Biochemist: The target is an NYN domain-containing protein from an Acidimicrobiales bacterium: MVTRRLVDPDVPPGRALHLIDLENLLDGRHEQADVSDVRWAVGRFCRGADWRRDDLVVVAANPALLGRVAYDLPAGWQKVAARGADGADRALLERAAPDLVRHRFHRLVVGSGDGAFADLARALRRAGGEVWVVATGGHVSRRLARCASTLVLLDEPAVTNGTAPLAPPPLRPCRRPAARPVTVPAYVST

The starting minibinder is: MRIVANRPVDAATAEALEREMARARERIRVRLADAPSVVRGADLGDDDSIYVLYERDGEPRLLRLR

The predicted pose of the binder on its target:
């Protein structure tokens, strides 16, 4: 039997490709998020994903969000504007050709729960690479999860033998008196 | 997948689950980004669930994603 080497030995050890859907990282609350919220969410992602400075990062978001925060994202991250429900997925996948990813990276990090990434994830796993899926909001396509070597849950798990949260939690943990916070949408007067 | 269960388990049950998860043929690692929570094991169950044994504030808990 002929063993084919699918991982290029010229790729530095531990180098990863991160594909980040910024709107997914903000759990769909991007209209409410300010720069501090984005910095916090990105910091949480980087810790959860074991991001290193040598890694390659592509981050996608709608143009309005990028216009607000692009310069506050880490320098050296590739920023891609994308529109629509599936636009971020397509923009990220266009920059992650399966053959190129297999030969250049030992680890793929998907900052999305979307099943659109499953075929790329499977290709890298079959080549002996690692696939990390970094999820927000607890939603991960079953199809994608089956391709992961590691699943990172960024949110604290909800307690199911008690009452479900009545309102979405803040993007950042906060300390408050016993009274529940009153959440005001970013454009209440609109 | 979504969280369908998250409940405490006693210490003896947690130790038994951790040993069982360490023997799983099909492995998936699960990490929780919250630093106080420590993952002790995970298993991709036959029912298309992911089972995660973790500790929060010293209390063992079993998380099920489906």
């Amino acid at each position: 039997m002929v063993t084919r080497r699918l991982v290029d030995p010229d790729v530095p050890p531990g180098r990863a490709l991160h594909l980040i859907d910024l709107e997914n990282l903000l759990d769909g609350r991007h209209e409410q998020a300010d720069v501090s919220d984005v910095r916090w969410a990105v910091g949480r992602f980087c810790r959860g994903a074991d991001w290193r400075r040598d890694d390659l990062v592509v981050v996608a978001a709608n143009p309005a969000l990028l216009g607000r925060v692009a310069y506050d994202l880490p320098a050296g991250w590739q920023k891609v504007a994308a529109r629509g429900a599936d636009g971020a997925d397509r923009a990220l996948l266009e920059r992650a050709a399966p053959d190129l990813v297999r030969h250049r990276f030992h680890r793929l990090v998907v900052g999305s729960g979307d099943g659109a990434f499953a075929d790329l994830a499977r290709a890298l796993r079959r080549a002996g690479g690692e696939v990390w899926v970094v999820a927000t909001g607890g939603h991960v396509s079953r199809r994608l999860a089956r391709c992961a070597s590691t699943l990172v849950l960024l949110d604290e798990p909800a307690v199911t033998n008690g009452t479900a949260p009545l309102a979405p939690p803040p993007l950042r943990p906060c300390r408050r008196p016993a009274a529940r916070p009153v959440t005001v949408p970013a454009y209440v007067s609109t | 997948m979504r969280i369908v269960a998250n409940r405490p388990v006693d210490a003896a049950t947690a130790e038994a689950l951790e040993r069982e998860m360490a023997r799983a043929r099909e492995r998936i690692r699960v990490r929780l980004a919250d630093a106080p929570s420590v993952v002790r094991g995970a298993d991709l169950g036959d029912d298309d669930s992911i089972y995660v044994l973790y500790e929060r504030d010293g209390e063992p808990r079993l998380l099920r994603l489906r």

All structures and binding effects here are predictions, and none of these binders has been made or assayed.

What does the change D48W, in the binder's fourth strand, do?

Structural biologist: It is computed to be strongly unfavorable. Binder Asp48 rests against target Arg142 and forms a salt bridge with target Arg146, whereas the mutant has no reliable docking arrangement. A bulky, neutral ring probably suits this positive patch much less than a small carboxylate does, so Asp48 stays.

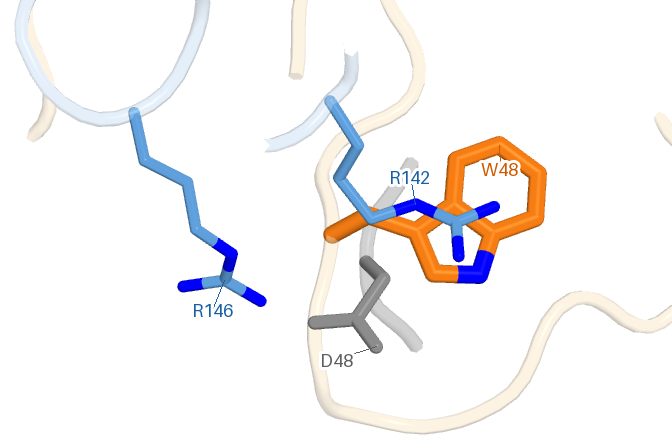
D48W is overlaid on the earlier pose, with the old side chain gray, the new one orange, and target Arg142 and Arg146 blue. Here and below, any dashes link polar atoms that lie close in one sampled model; the text counts only contacts that most of the models share.

Biochemist: What about I28Q, in a binder loop?

Structural biologist: That is expected to reduce affinity. Ile28 only grazes target Ala145, Ala148, Ser149 and Leu151. Glutamine makes a hydrogen bond to the Ala148 backbone, but the binder shifts and its Arg56 stops packing against target Glu156. The new bond apparently fails to pay for that rearrangement, and the change is dropped.

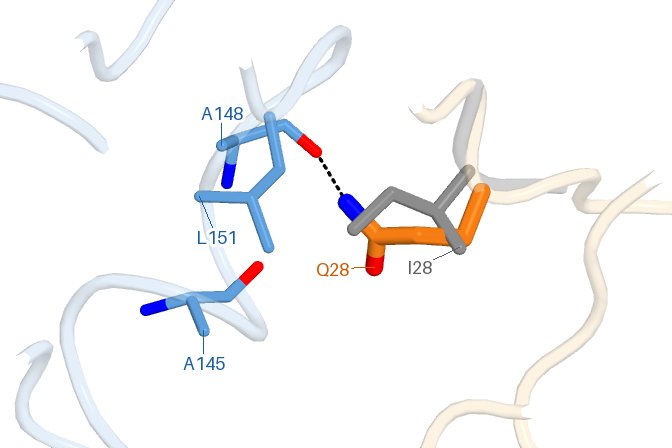
I28Q is shown near target Ala145, Ala148 and Leu151, with the old binder overlaid on the new pose.

Biochemist: How does I3P, in the first strand, fare?

Structural biologist: It is computed to be favorable and enters the parent sequence. Ile3 lies against target Pro157, while proline touches both Pro157 and Ala158. Elsewhere, binder Tyr54 gains a hydrogen bond to target Glu156, and binder Asn6 loses its hold on target Ala158 and Thr160. The compact, rigid ring may fit this target loop better, though the benefit could also come from the rearranged contacts.

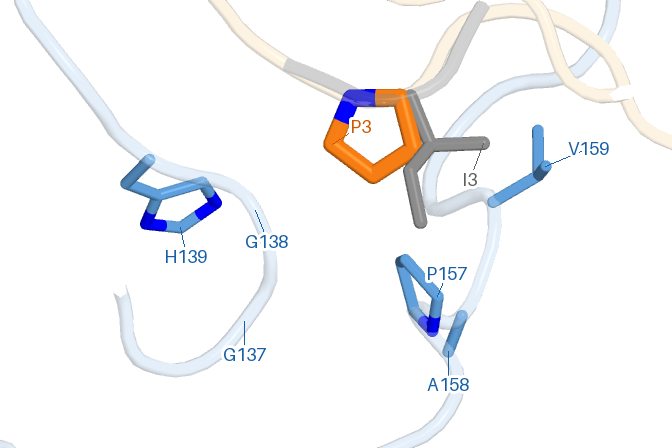
I3P appears with target Gly137 to His139 and Pro157 to Val159, the old binder superimposed on the new pose.

Biochemist: And the loop change P36G?

Structural biologist: A large reduction in affinity is expected. Pro36 has no persistent contact with the target, yet the mutant cannot be placed with confidence, so the contacts don't explain this. Glycine might loosen a loop that proline holds in shape. The parent sequence keeps Pro36.

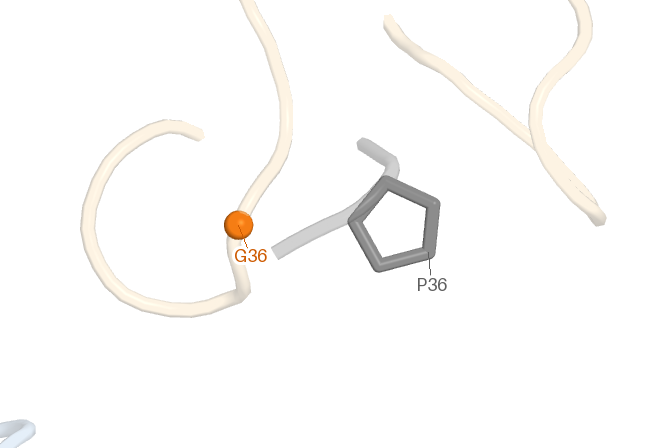
P36G is overlaid on the earlier pose, with no target residue near enough to draw.

Biochemist: What happens with V30S, in the second strand?

Structural biologist: This mutant is computed to be highly unfavorable and is set aside. Val30 makes a hydrophobic contact with target Leu153, and with serine no convincing complex emerges. Serine is polar and less inclined to form a strand, so both the packing and the backbone shape may suffer.

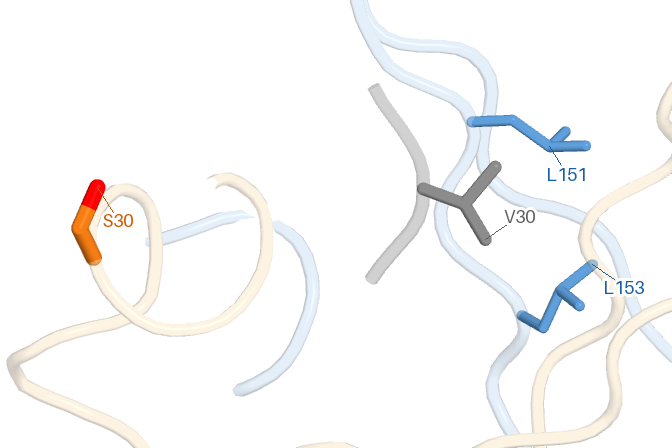
V30S is placed on the earlier pose beside target Leu151 and Leu153.

Biochemist: How about L32Y, farther along that strand?

Structural biologist: Tyrosine is expected to reduce affinity. Leu32 leans on target Leu153, and the larger ring keeps that contact while reaching target Asp155, Glu156 and Pro157. Touching more surface need not help: the ring may crowd the loop or screen its acidic groups from water. Leucine stays.

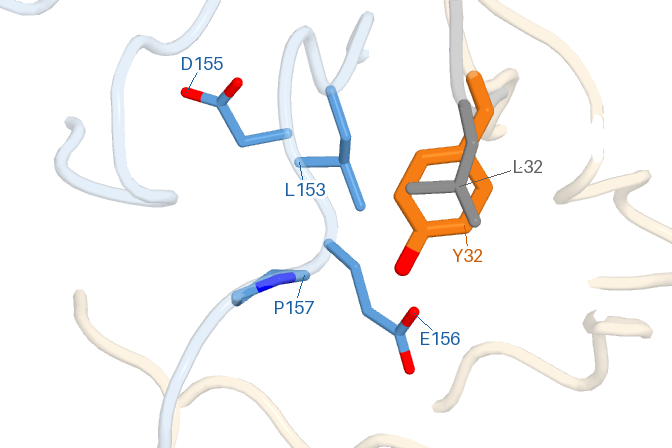
L32Y is shown with target Leu153, Asp155, Glu156 and Pro157.

Biochemist: What does A5L do in the first strand?

Structural biologist: It is computed to be roughly neutral, so the parent sequence stands. Ala5 sits against target Leu166, whereas leucine only brushes target Val159. Binder Arg7 and Leu62 also lose contact with Leu166. The contacts don't reveal why these losses cost so little.

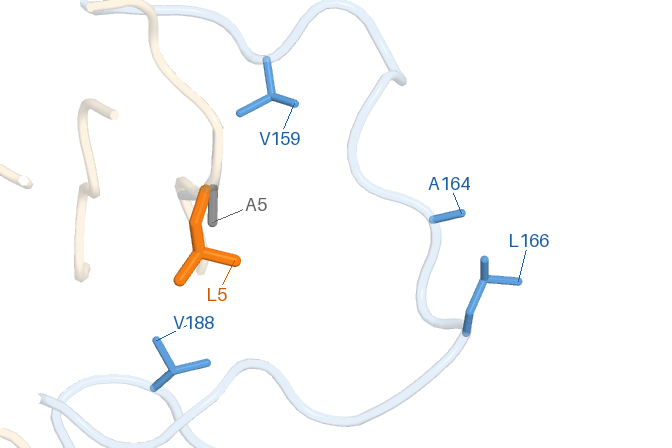
A5L appears among target Val159, Ala164, Leu166 and Val188.

Biochemist: And L62I, in the fifth strand?

Structural biologist: That is expected to reduce affinity sharply and is not kept. Leu62 touches target Leu166, and the isoleucine mutant has no dependable bound position. Since A5L loses the same contact at little cost, a likelier cause is that branching closer to the backbone disturbs the binder's own packing.

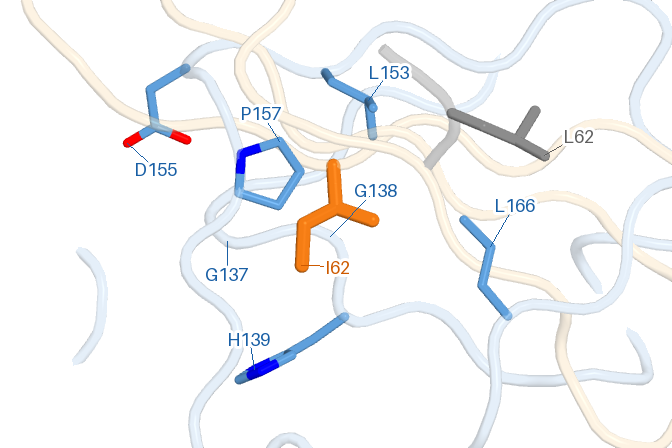
L62I is overlaid on the earlier pose near target His139, Leu153, Pro157 and Leu166.

Biochemist: What comes of Y51V, in the fourth strand?

Structural biologist: It is computed to be very unfavorable. Tyr51 lies against target Pro169, and with valine the docking becomes uncertain. Aromatic rings pair well with proline rings, and valine is probably too short to fill the same space. Tyr51 is retained.

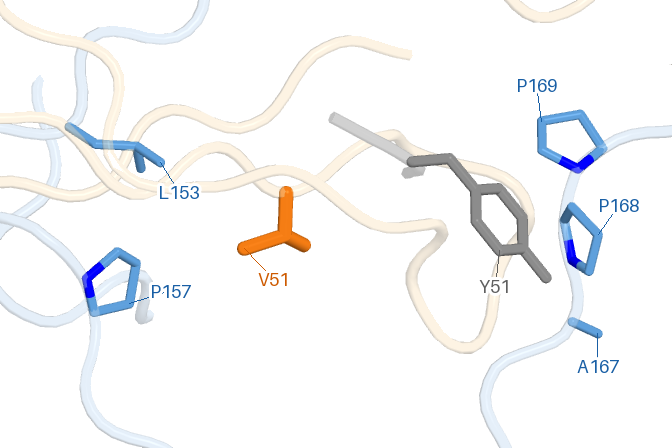
Y51V is set on the earlier pose with target Leu153, Pro157 and Ala167 to Pro169.

Biochemist: How does N6L, in the first strand, compare?

Structural biologist: It is expected to reduce affinity greatly, so Asn6 remains. In the parent sequence, asparagine just skims target Glu156, Pro157 and Val159. Leucine presses against Glu156 and Val159, and binder Asp34 ends up near Glu156. Charge repulsion and a greasy group beside a carboxylate may both contribute.

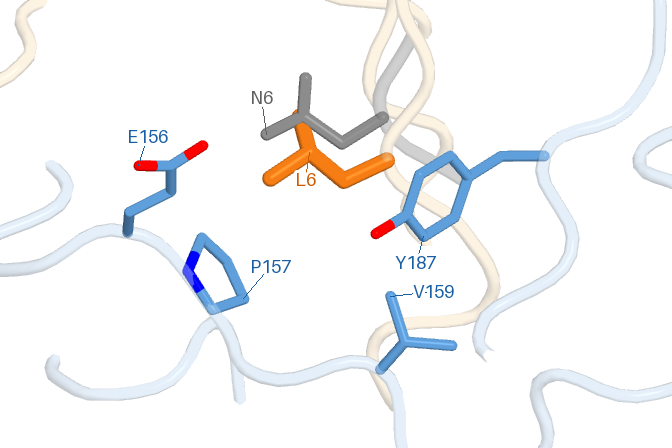
N6L is shown with target Glu156, Pro157, Val159 and Tyr187.

Biochemist: What about R29G, in the second strand?

Structural biologist: The change is computed to be unfavorable and is left out. Both residues make backbone hydrogen bonds with target Ser149 and Leu151. With glycine, however, the binder moves, its Arg31 loses a salt bridge to target Asp50, and its Arg7 leaves target Leu166. A more flexible strand may position the rest of the binder less well.

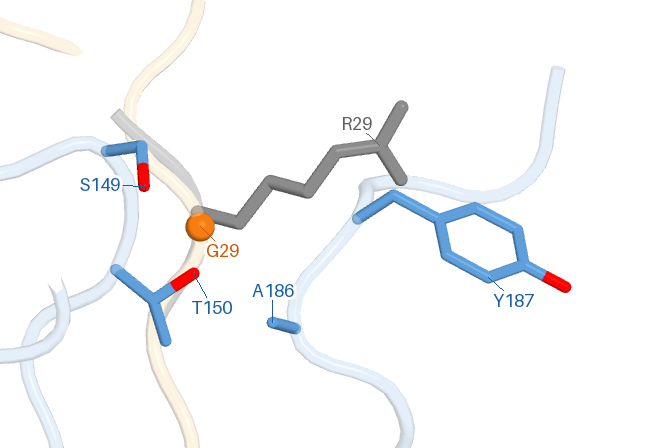
R29G appears with target Ser149, Thr150, Ala186 and Tyr187, the old binder overlaid on the new pose.

Biochemist: And A33L, in the loop after that strand?

Structural biologist: Leucine is expected to enhance affinity, and it joins I3P in the parent sequence. Ala33 touches target Leu154 and forms a backbone hydrogen bond with target Leu153. Leucine preserves both and extends to Arg44 and Arg47 on a target helix, whose hydrocarbon stems plausibly offer a nonpolar surface. Binder Arg27 and Leu44 also gain hydrogen bonds to the backbone of target Arg172, which may help.

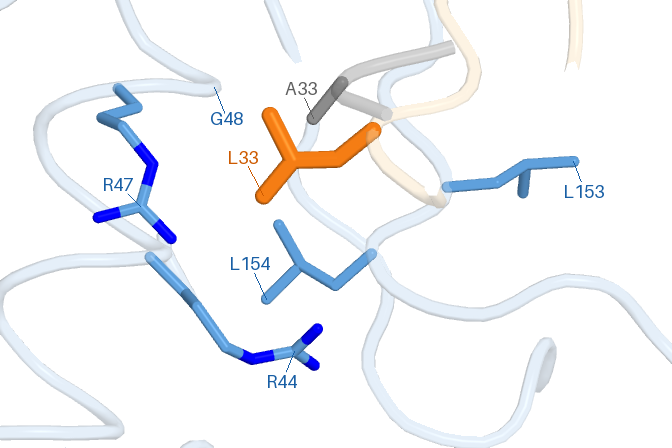
A33L is shown with target Arg44, Arg47, Gly48, Leu153 and Leu154.

Biochemist: Back in the second strand, what does R29D do?

Structural biologist: It is computed to be unfavorable, so Arg29 stays. Aspartate keeps the backbone bonds to target Ser149 and Leu151 and adds contact with Thr150, but the binder is repositioned. Gains include a salt bridge from binder Asp34 to target Arg44, while binder Arg7, Leu17 and Arg27 lose interactions with target Leu166, Pro169 and Arg172, respectively. Aspartate and glycine are both poorer strand formers than arginine, which could account for both results.

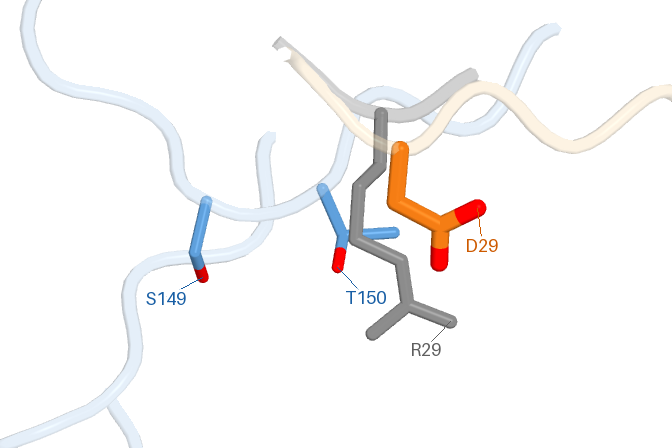
R29D is drawn beside target Ser149 and Thr150, with the old binder superimposed on the new pose.

Biochemist: How does the loop change R27Q turn out?

Structural biologist: Reduced affinity is expected, and the parent sequence keeps arginine. Arg27 lies along target Arg172 and hydrogen-bonds to the backbone of Arg172 and Pro173. Glutamine, perhaps too short, makes no lasting contact. Binder Asp43 gains a salt bridge to Arg172, but binder Met1, Arg7 and Leu17 each lose some packing against the target.

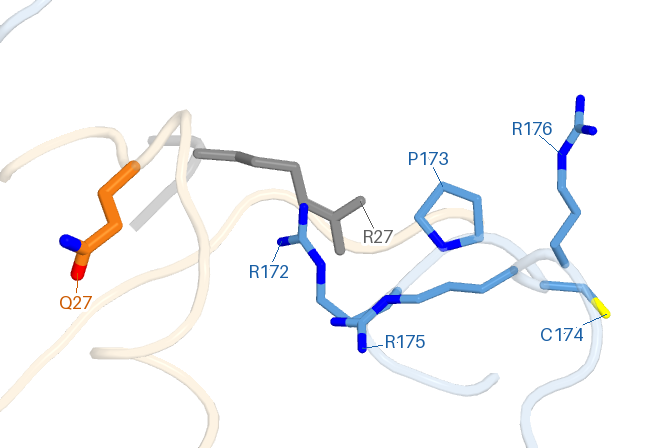
R27Q is shown alongside target Arg172 to Arg176.

Biochemist: What about R66A, in the fifth strand?

Structural biologist: This mutant is computed to be favorable and becomes the parent sequence. Arg66 puts a positive charge near target Arg142, whereas alanine is neutral and hardly reaches it, so relief of repulsion is the likely reason. Binder Met1 also trades packing against target Ala145 for Val140, and binder Leu33 gains contact with target Gly48.

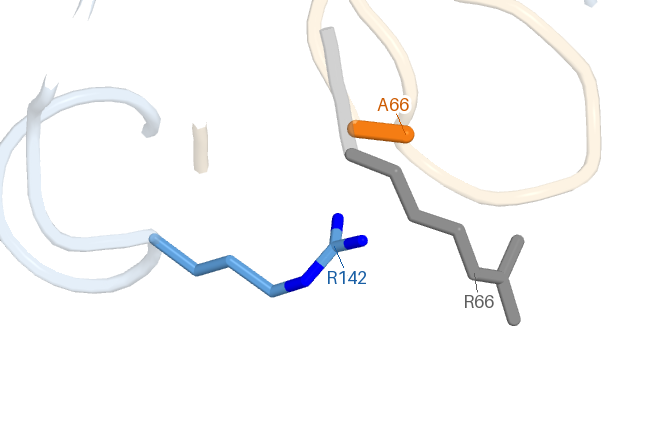
R66A is shown next to target Arg142.

Biochemist: Which design is best overall?

Structural biologist: I3P/A33L/R66A, which is expected to enhance affinity greatly over the start and has a confidently predicted interface. Its sequence is: MRPVANRPVDAATAEALEREMARARERIRVRLLDAPSVVRGADLGDDDSIYVLYERDGEPRLLRLA

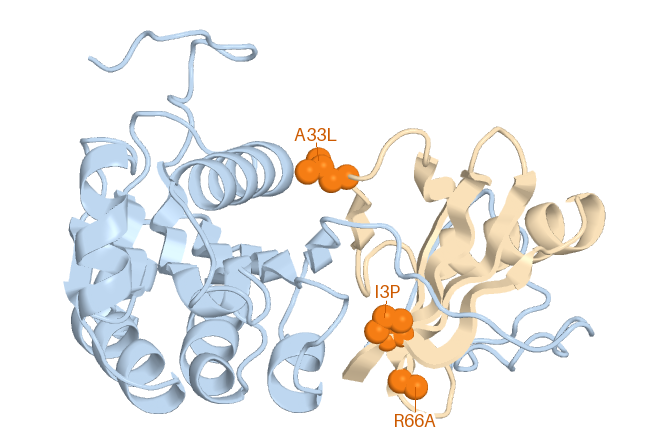
The whole final complex has the target pale blue, the binder pale orange, and the I3P/A33L/R66A side chains as orange spheres.

Biochemist: So what does this target want from a binder?

Structural biologist: The predictions favor backbone pairing of binder positions 29, 31 and 33 with target Ser149, Leu151 and Leu153. That segment does best with strand-friendly Arg29, aliphatic Val30 and Leu32 against target Leu153, and Leu33 reaching the target helix. Binder Arg31 adds a salt bridge to target Asp50, though no mutant probes it directly.

Around this core, the predictions favor binder Pro3 against target Pro157, aromatic Tyr51 against target Pro169, and a long hydrogen-bond donor at position 27 near target Arg172. Beside target Arg142 and Arg146, they prefer an acid at binder position 48 and a small neutral residue at 66. Binder Tyr54 and Arg56 supply polar partners for target Glu156.

They disfavor, on the binder, large rings at 32 or 48, serine at 30, glutamine at 27 or 28, leucine at 6, and glycine or aspartate at 29. They also favor keeping Pro36 and Leu62, probably because the interface depends on the binder holding its own shape.